# Nanobody mutations at a dynein light chain interface

The target is a dynein light chain from Oligohymenophorea: MENKDDRNKISVKGLDMTTDMEADAYEIALKALDRFSIEKDMAQYIKNEFDRLHEKYWHCIVGKQFGSSVTHDSKHYIYFYIGEMSFLLYRFG

The starting binder is a nanobody (VHH): QVQLVESGGGLAKPGGSLRLSCVATGTSFRIGDMGWYRQAPGKDRELVAEIFSSGYIDYADSVKGRFTISRDDAKNAVYLQMSDLKSEDTAVYYCNIFQRKRRGNEVTRYSYWGQGTRVTVSS

The two are predicted to dock like this:
């Protein structure tokens, strides 16, 4: 039986990002999960924090089931799961 | 095994200052985010300050402008400079650190806590 609520396990599905930025993505997503219950609010929080921390303009999508295809700046893309929640975070433009 | 040693707690008067230190030993892996939490008697543990491996810092509203967190990665240490202390700051302060380990497509976070250092602010 897999523990889908284990927030210490991160499943990485796509990665083109520096090590420190990657770490920020995980920790800020965890803060979003702690602070909000609506996926839109989580996405807004994460996007706003990354715009502040890592230069504009970031885009973030949060949800349990979605497909995506995006263009992103080199070294500015991550796609990962924490439990059943998936997070797409990238910069473009 | 990772061990955290907090120090610098003690008794202070209102308006006073203390500097907390926390040193991590027993690991060769890079320390990730570091932080300080506190727990007053009868209350839940709350975040005081944290500093990301990227250098970004988050403070609880109640300490913003009075406390300063910093880290020294060469020493695997995190510090909390507490200034303008108030009786509401009385608590046991705990150091917390994270490490991340990658195995294939999976990243696992490990969390470690110190045993705590007591801060008492009273006239």
């Amino acid at each position: 039986m897999e523990n889908k609520d284990d927030r210490n396990k991160i499943s990485v599905k796509g990665l083109d990002m520096t090590t420190d930025m990657e770490a920020d993505a995980y920790e800020i997503a965890l803060k979003a999960l702690d602070r909000f219950s609506i996926e839109k609010d989580m996405a807004q929080y994460i996007k706003n924090e990354f715009d502040r921390l890592h230069e504009k303009y970031w885009h973030c999508i949060v949800g349990k089931q979605f497909g995506s295809s995006v263009t992103h700046d080199s070294k500015h893309y991550i796609y990962f799961y924490i439990g059943e929640m998936s997070f797409l975070l990238y910069r473009f433009g | 095994q990772v061990q955290l040693v907090e120090s610098g707690g003690g008794l202070a008067k209102p308006g006073g200052s203390l500097r907390l230190s926390c040193v991590a030993t027993g690991t060769s892996f890079r320390i990730g985010d570091m932080g300080w939490y506190r727990q007053a008697p009868g209350k839940d543990r709350e975040l005081v300050a944290e500093i990301f491996s990227s250098g970004y810092i988050d403070y609880a509203d109640s300490v913003k402008g009075r406390f300063t967190i910093s880290r020294d990665d060469a020493k695997n240490a995190v510090y909390l400079q507490m200034s303008d202390l108030k009786s509401e700051d009385t608590a046991v302060y705990y150091c917390n650190i994270f490490q991340r380990k990658r195995r294939g497509n999976e990243v696992t976070r490990y969390s470690y806590w110190g045993q705590g250092t007591r801060v008492t602010v009273s006239s």

The site centers on a target helix carrying Asp20, Glu22, Asp24, Glu27 and Lys31. The binder's CDR1 and CDR2 meet this helix, with CDR2 extending to target Leu53, while CDR3 also pairs backbone to backbone with the target's Asn8, Ile10 and Val12. Numbering is sequential along each chain, not Kabat or IMGT.

All structures and outcomes here are computed, not measured. Each variant is built on the baseline, meaning the best design so far, and compared with it. Mutations are always in the binder.

## CDR2 and the CDR3 strand

When Phe52Leu and Tyr56Gly are introduced, the predicted complex is weaker. Phe52 lies against the target's Asp24 and Ile28, whereas leucine only grazes the surface. Gly56 gives up the tyrosine's packing and backbone hydrogen bond at target Leu53. Shrinking both aromatics at once probably leaves this patch poorly covered.

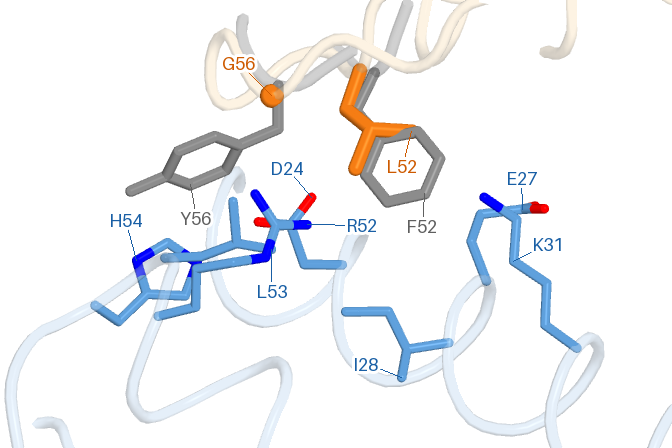
Phe52Leu and Tyr56Gly near target Asp24, Ile28 and Leu53, with old side chains gray, new ones orange and target residues blue. In every panel, a dashed line is a polar contact in that particular model; only those that persist from model to model count as bonds in the text.

The computed outcome of Thr108Val with Arg109Leu is a large loss. Position 108 makes little contact either way. Leu109 keeps the backbone pairing with target Asn8 and nestles against Ile10, Tyr26 and Leu30, but loses arginine's other hydrogen bond to Asn8 and its salt bridge to Glu27. Hydrophobic contact alone seems a poor substitute.

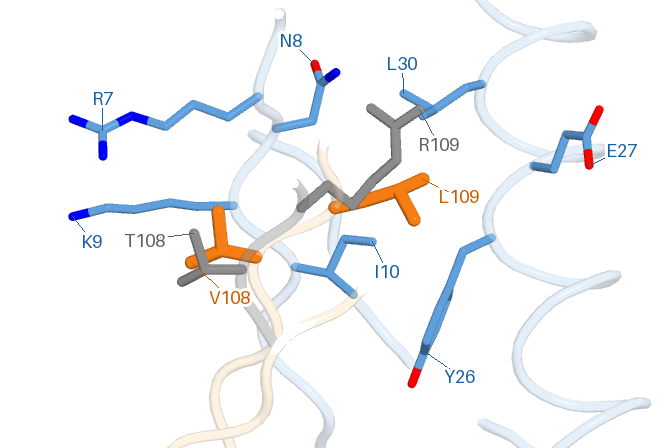
Arg109Leu and Thr108Val beside target Asn8, Ile10, Glu27 and Leu30.

In silico, Glu50Gln with Ser54His should lower affinity. Gln50 reduces a salt bridge with target Lys31 to a hydrogen bond. The new histidine still hydrogen-bonds to target Asp24 and adds packing there and on Asp20, so the missing charge pair is a plausible cause.

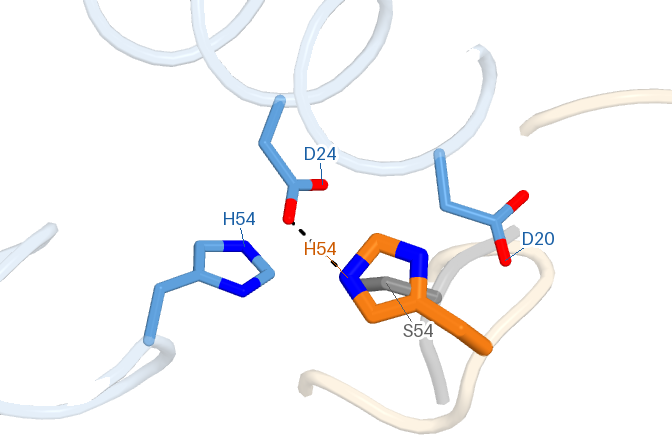
Ser54His with target Asp20 and Asp24.

The binder bearing Ser54Asp and Arg100Thr falls far below the baseline in predicted binding, and its placement is uncertain. Aspartate would put a negative charge where serine hydrogen-bonds to target Asp24. Threonine would remove a long cationic side chain from target Ala23, amid acidic neighbors. Either could be costly.

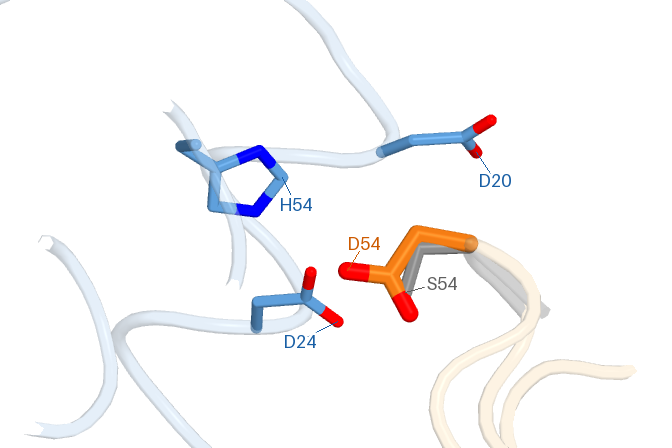
Ser54Asp laid onto the earlier design's pose, near target Asp20 and Asp24.

The likely effect of Phe52Asn with Arg109Asn is much weaker binding. The model yields no trustworthy arrangement, so only the old contacts can guide us. A short amide can neither supply the phenyl ring's surface against target Ile28 nor reproduce arginine's salt bridge to Glu27.

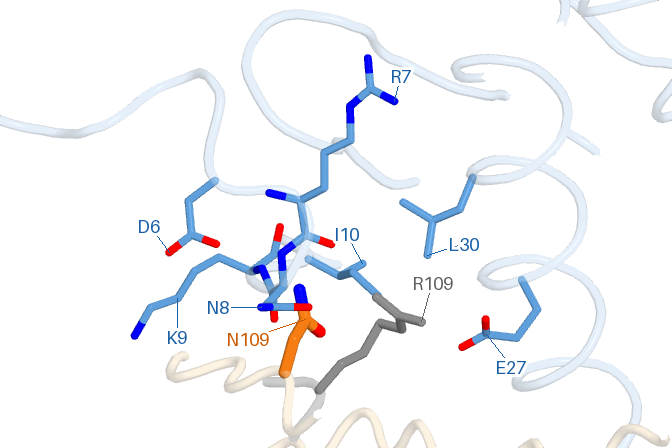
Arg109Asn overlaid on the earlier pose, with target Asn8, Ile10 and Glu27.

With Phe52Ile and Arg109Gln, the modelled complex is much weaker, again without a reliable geometry. These are gentler substitutions, since isoleucine stays hydrophobic and glutamine reaches farther than asparagine. Still, the ring and the positive charge are both gone, and their contributions cannot be separated.

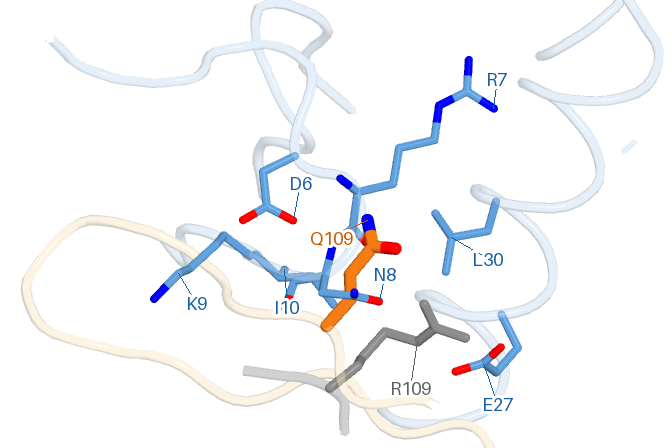
Arg109Gln placed on the earlier pose, among target Asn8, Glu27 and Leu30.

## The charged helix and its flanks

For Asp33Tyr with Ser111Gly, the predicted outcome is a large improvement, and this variant becomes the baseline. Asp33 in CDR1 holds a negative charge close to target Glu27, while the neutral tyrosine packs against that glutamate. Trading repulsion for contact is the natural explanation. Position 111 has no persistent target contact before or after, though glycine could act through the loop's shape.

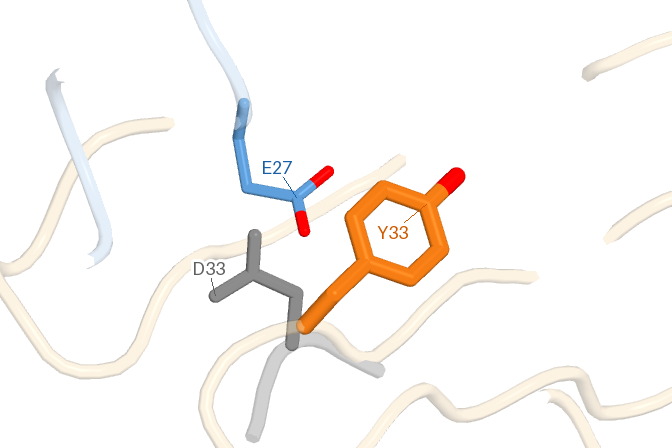
Asp33Tyr next to target Glu27.

In silico, Phe52Arg with Arg102Asn should sharply lower affinity. In the new baseline, Phe52 rests on target Glu27 and Arg102 forms a salt bridge with Glu22. An arginine near Glu27 might sound attractive, but target Lys31 is also nearby, and Asn102 forfeits a charge pair. The variant's structure is too uncertain to show what happens.

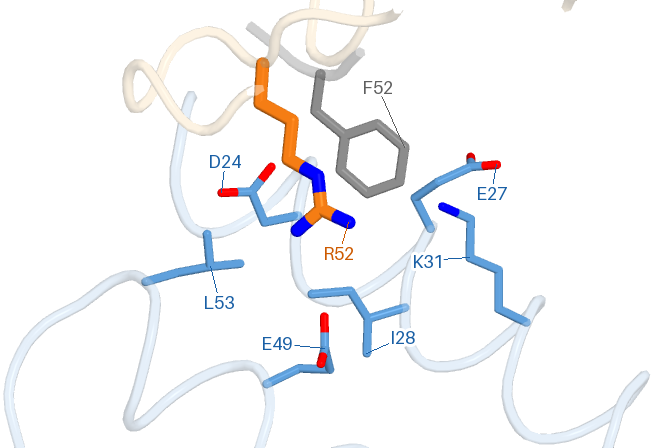
Phe52Arg among target Asp24, Glu27, Ile28 and Lys31.

The binder bearing Glu50Gly and Phe52Met is predicted to underperform the baseline. Methionine preserves the packing on target Glu27, but glycine abandons the salt bridge to Lys31. Binder Tyr33 also loses its hold on Glu27, suggesting that these side chains help position one another.

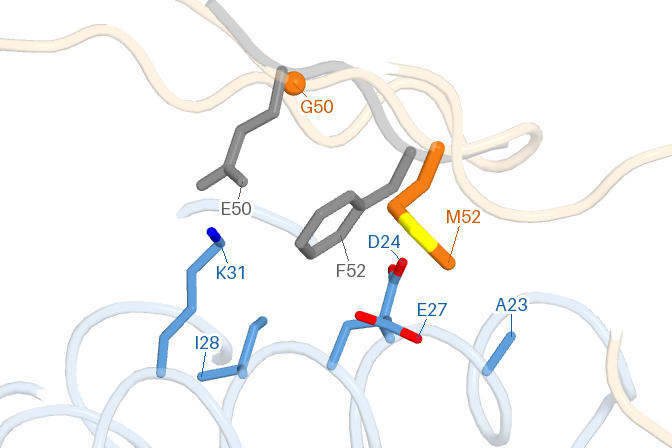
Phe52Met and Glu50Gly facing target Glu27, Ile28 and Lys31.

The likely effect of Arg102Asn with Glu106Val is that binding gets far weaker, with no dependable placement of the binder. Glu106 only brushes target Ile10, whereas Arg102 pairs with Glu22. Both variants containing Asn102 fare badly, which points toward that salt bridge without isolating it.

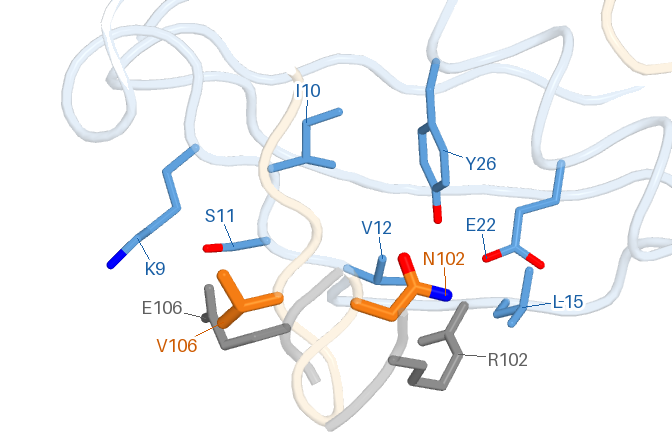
Arg102Asn and Glu106Val near target Ile10, Val12 and Glu22.

When Arg30Ser and Arg109Ser are introduced, the computed complex is much weaker. The binder loses two salt bridges, from position 30 to target Asp20 and from position 109 to Glu27. Ser109 also drops the backbone pairing with Asn8, and the nanobody shifts. A new bridge from binder Glu106 to target Lys9 apparently cannot compensate.

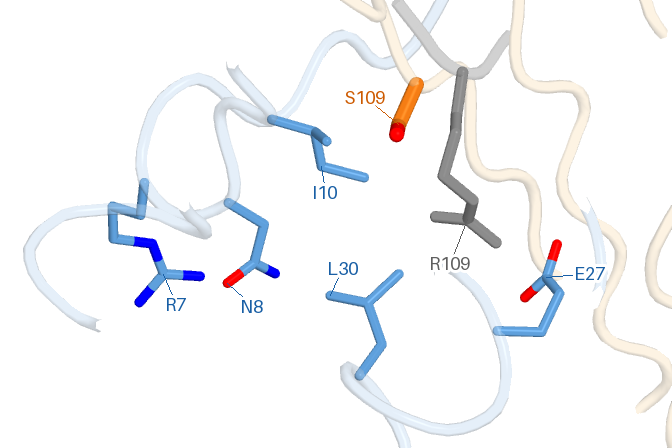
Arg109Ser alongside target Asn8, Ile10 and Glu27.

The modelled result of Glu50Val with Ser54Asn is a large loss. Valine leaves target Lys31 without its glutamate partner, and Asn54 hydrogen-bonds to the backbone of target Leu53 instead of to Asp24. Binder Phe52 comes off Glu27, and binder Asp58 ends up near the like-charged target Glu49. CDR2's grip on the helix seems broadly disturbed.

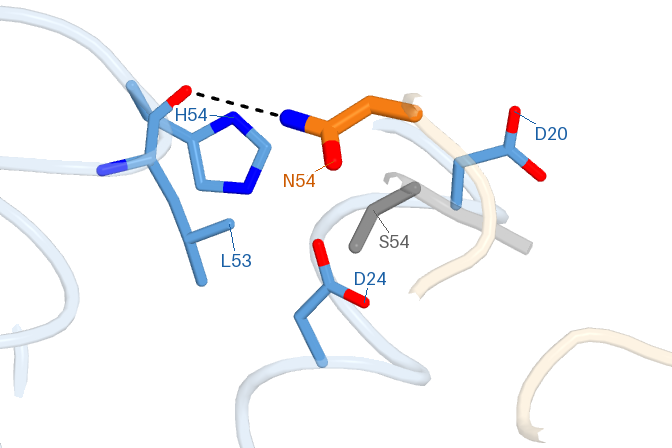
Ser54Asn with target Asp24 and Leu53.

In silico, Phe52Tyr with Arg109Gln should greatly reduce affinity. Tyr52 keeps a ring but only skims target Glu27 and Lys31, and Gln109 makes no lasting contact at all. Binder Arg100 picks up a salt bridge to Glu27, yet this does not rescue the variant. Arg109 may matter because it combines charge, hydrogen bonding and packing in one residue.

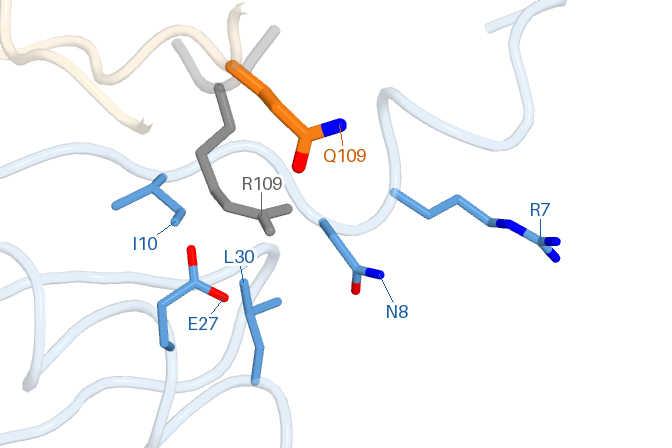
Arg109Gln near target Asn8, Ile10, Glu27 and Leu30.

## Around target Glu27, Lys31 and Leu53

The binder bearing Tyr33Ser and Tyr56Phe trails the baseline in predicted binding. Phe56 packs on target Lys31 and Leu53 just as tyrosine does. Ser33 hardly reaches target Glu27, and binder Glu50 now sits near that like charge. This suggests that Tyr33 offers useful bulk as well as neutrality.

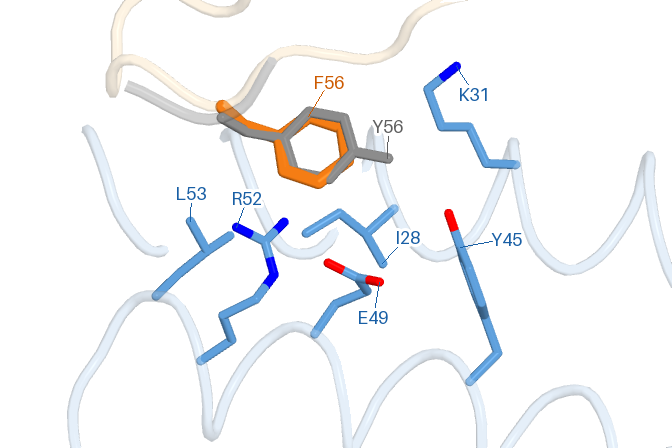
Tyr56Phe beside target Lys31 and Leu53.

The expected effect of Tyr56Asp with Phe98Ile is weaker binding. Asp56 trades its packing for a salt bridge to target Arg35 and a hydrogen bond to Tyr45, but approaches the acidic Glu49. Ile98 in CDR3 loses phenylalanine's faint contacts. The nanobody shifts, pulling its Tyr33 and Phe52 off target Glu27 and its Glu50 off Lys31, which probably outweighs the new contacts.

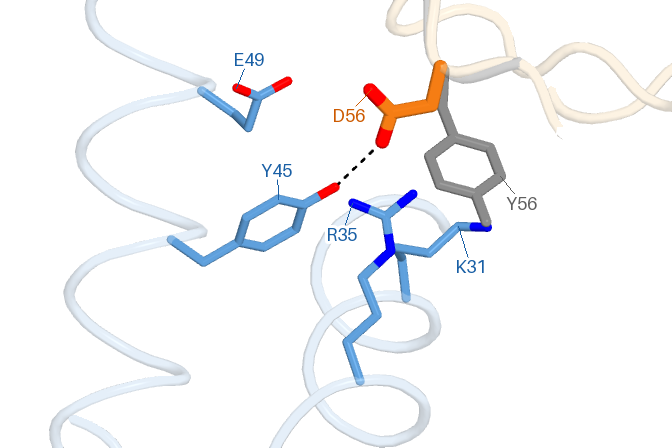
Tyr56Asp near target Lys31, Arg35, Tyr45 and Glu49, with the old binder laid onto the new pose.

When Tyr33Arg and Ser53Leu are introduced, the predicted complex is weaker. Arg33 packs on target Glu27 without forming the salt bridge one might expect. The leucine replaces serine's hydrogen bond to target Asp20 with packing, and a greasy side chain may suit that carboxylate poorly.

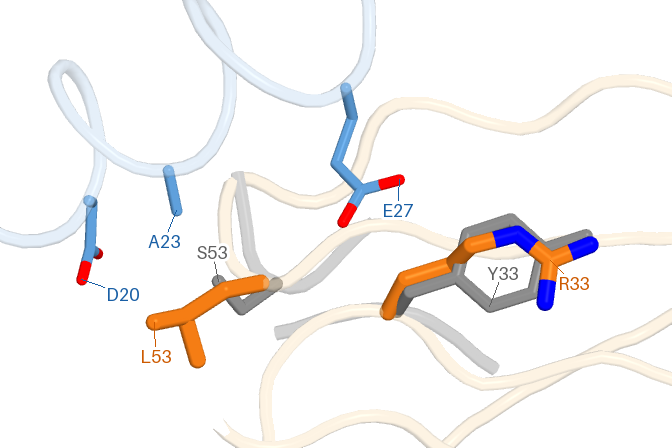
Ser53Leu and Tyr33Arg with target Asp20 and Glu27.

The computed outcome of Tyr56Gly with Phe98Val is an improvement, and both mutations are kept. Val98 packs on target Glu27, which phenylalanine only grazes. Gly56 gives up packing on target Lys31 and Leu53, but binder Phe52 takes over both. The salt bridge from binder Asp58 to Lys31 is lost, as is Arg109's packing on target Ile10. Gly56 also appears in the weaker Phe52Leu variant, so it may work only with a ring at 52, although Tyr33 and Val98 also distinguish the two cases.

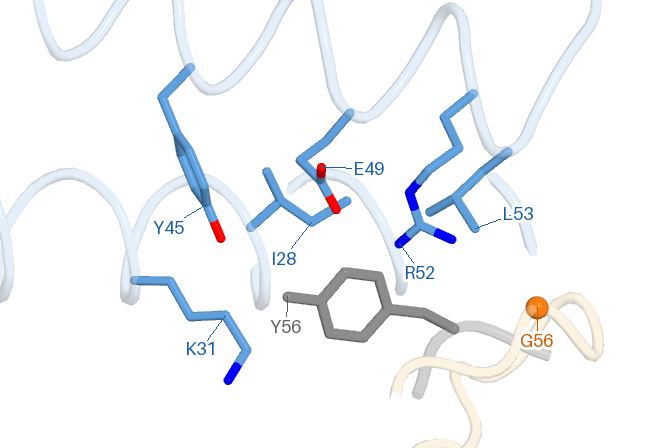
Tyr56Gly near target Lys31, Arg52 and Leu53.

## The whole interface

The best design carries Asp33Tyr, Tyr56Gly, Phe98Val and Ser111Gly. It is predicted to bind far better than the start, with a confidently modelled interface.

Its sequence is: QVQLVESGGGLAKPGGSLRLSCVATGTSFRIGYMGWYRQAPGKDRELVAEIFSSGGIDYADSVKGRFTISRDDAKNAVYLQMSDLKSEDTAVYYCNIVQRKRRGNEVTRYGYWGQGTRVTVSS

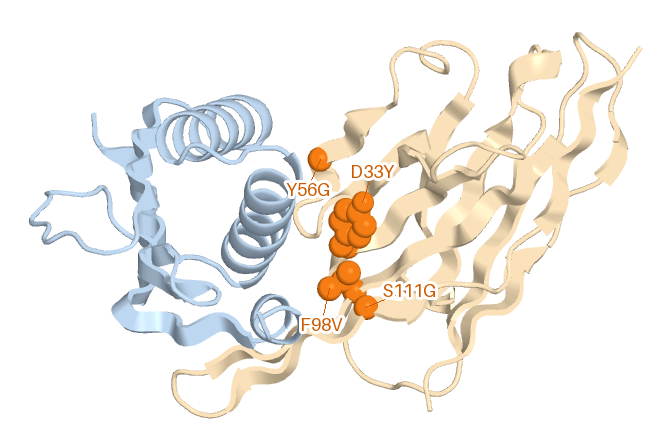
The final complex, with the target pale blue, the binder pale orange and side chains that differ from the start as orange spheres.

The predictions favor a binder that surrounds target Glu27 with neutral packing from Tyr33, Phe52 and Val98 and pairs its charge with Arg109. That arginine also holds target Asn8 and Leu30, beside the backbone pairing of binder Val107 with Ile10 and Asn105 with Val12. Every variant replacing it is predicted to be far weaker.

Elsewhere, the models prefer complementary charges: binder Arg30 for target Asp20, Arg102 for Glu22, and Glu50 for Lys31. Small polar serines at binder positions 53 and 54 suit the Asp20 and Asp24 patch. Position 56 can be glycine when Phe52 covers target Lys31 and Leu53.

Since mutations come in pairs, each single-position preference is an inference. On that footing, the predictions argue against acidic side chains at 33 or 54, replacing Phe52, and giving up those salt bridges for neutral contacts.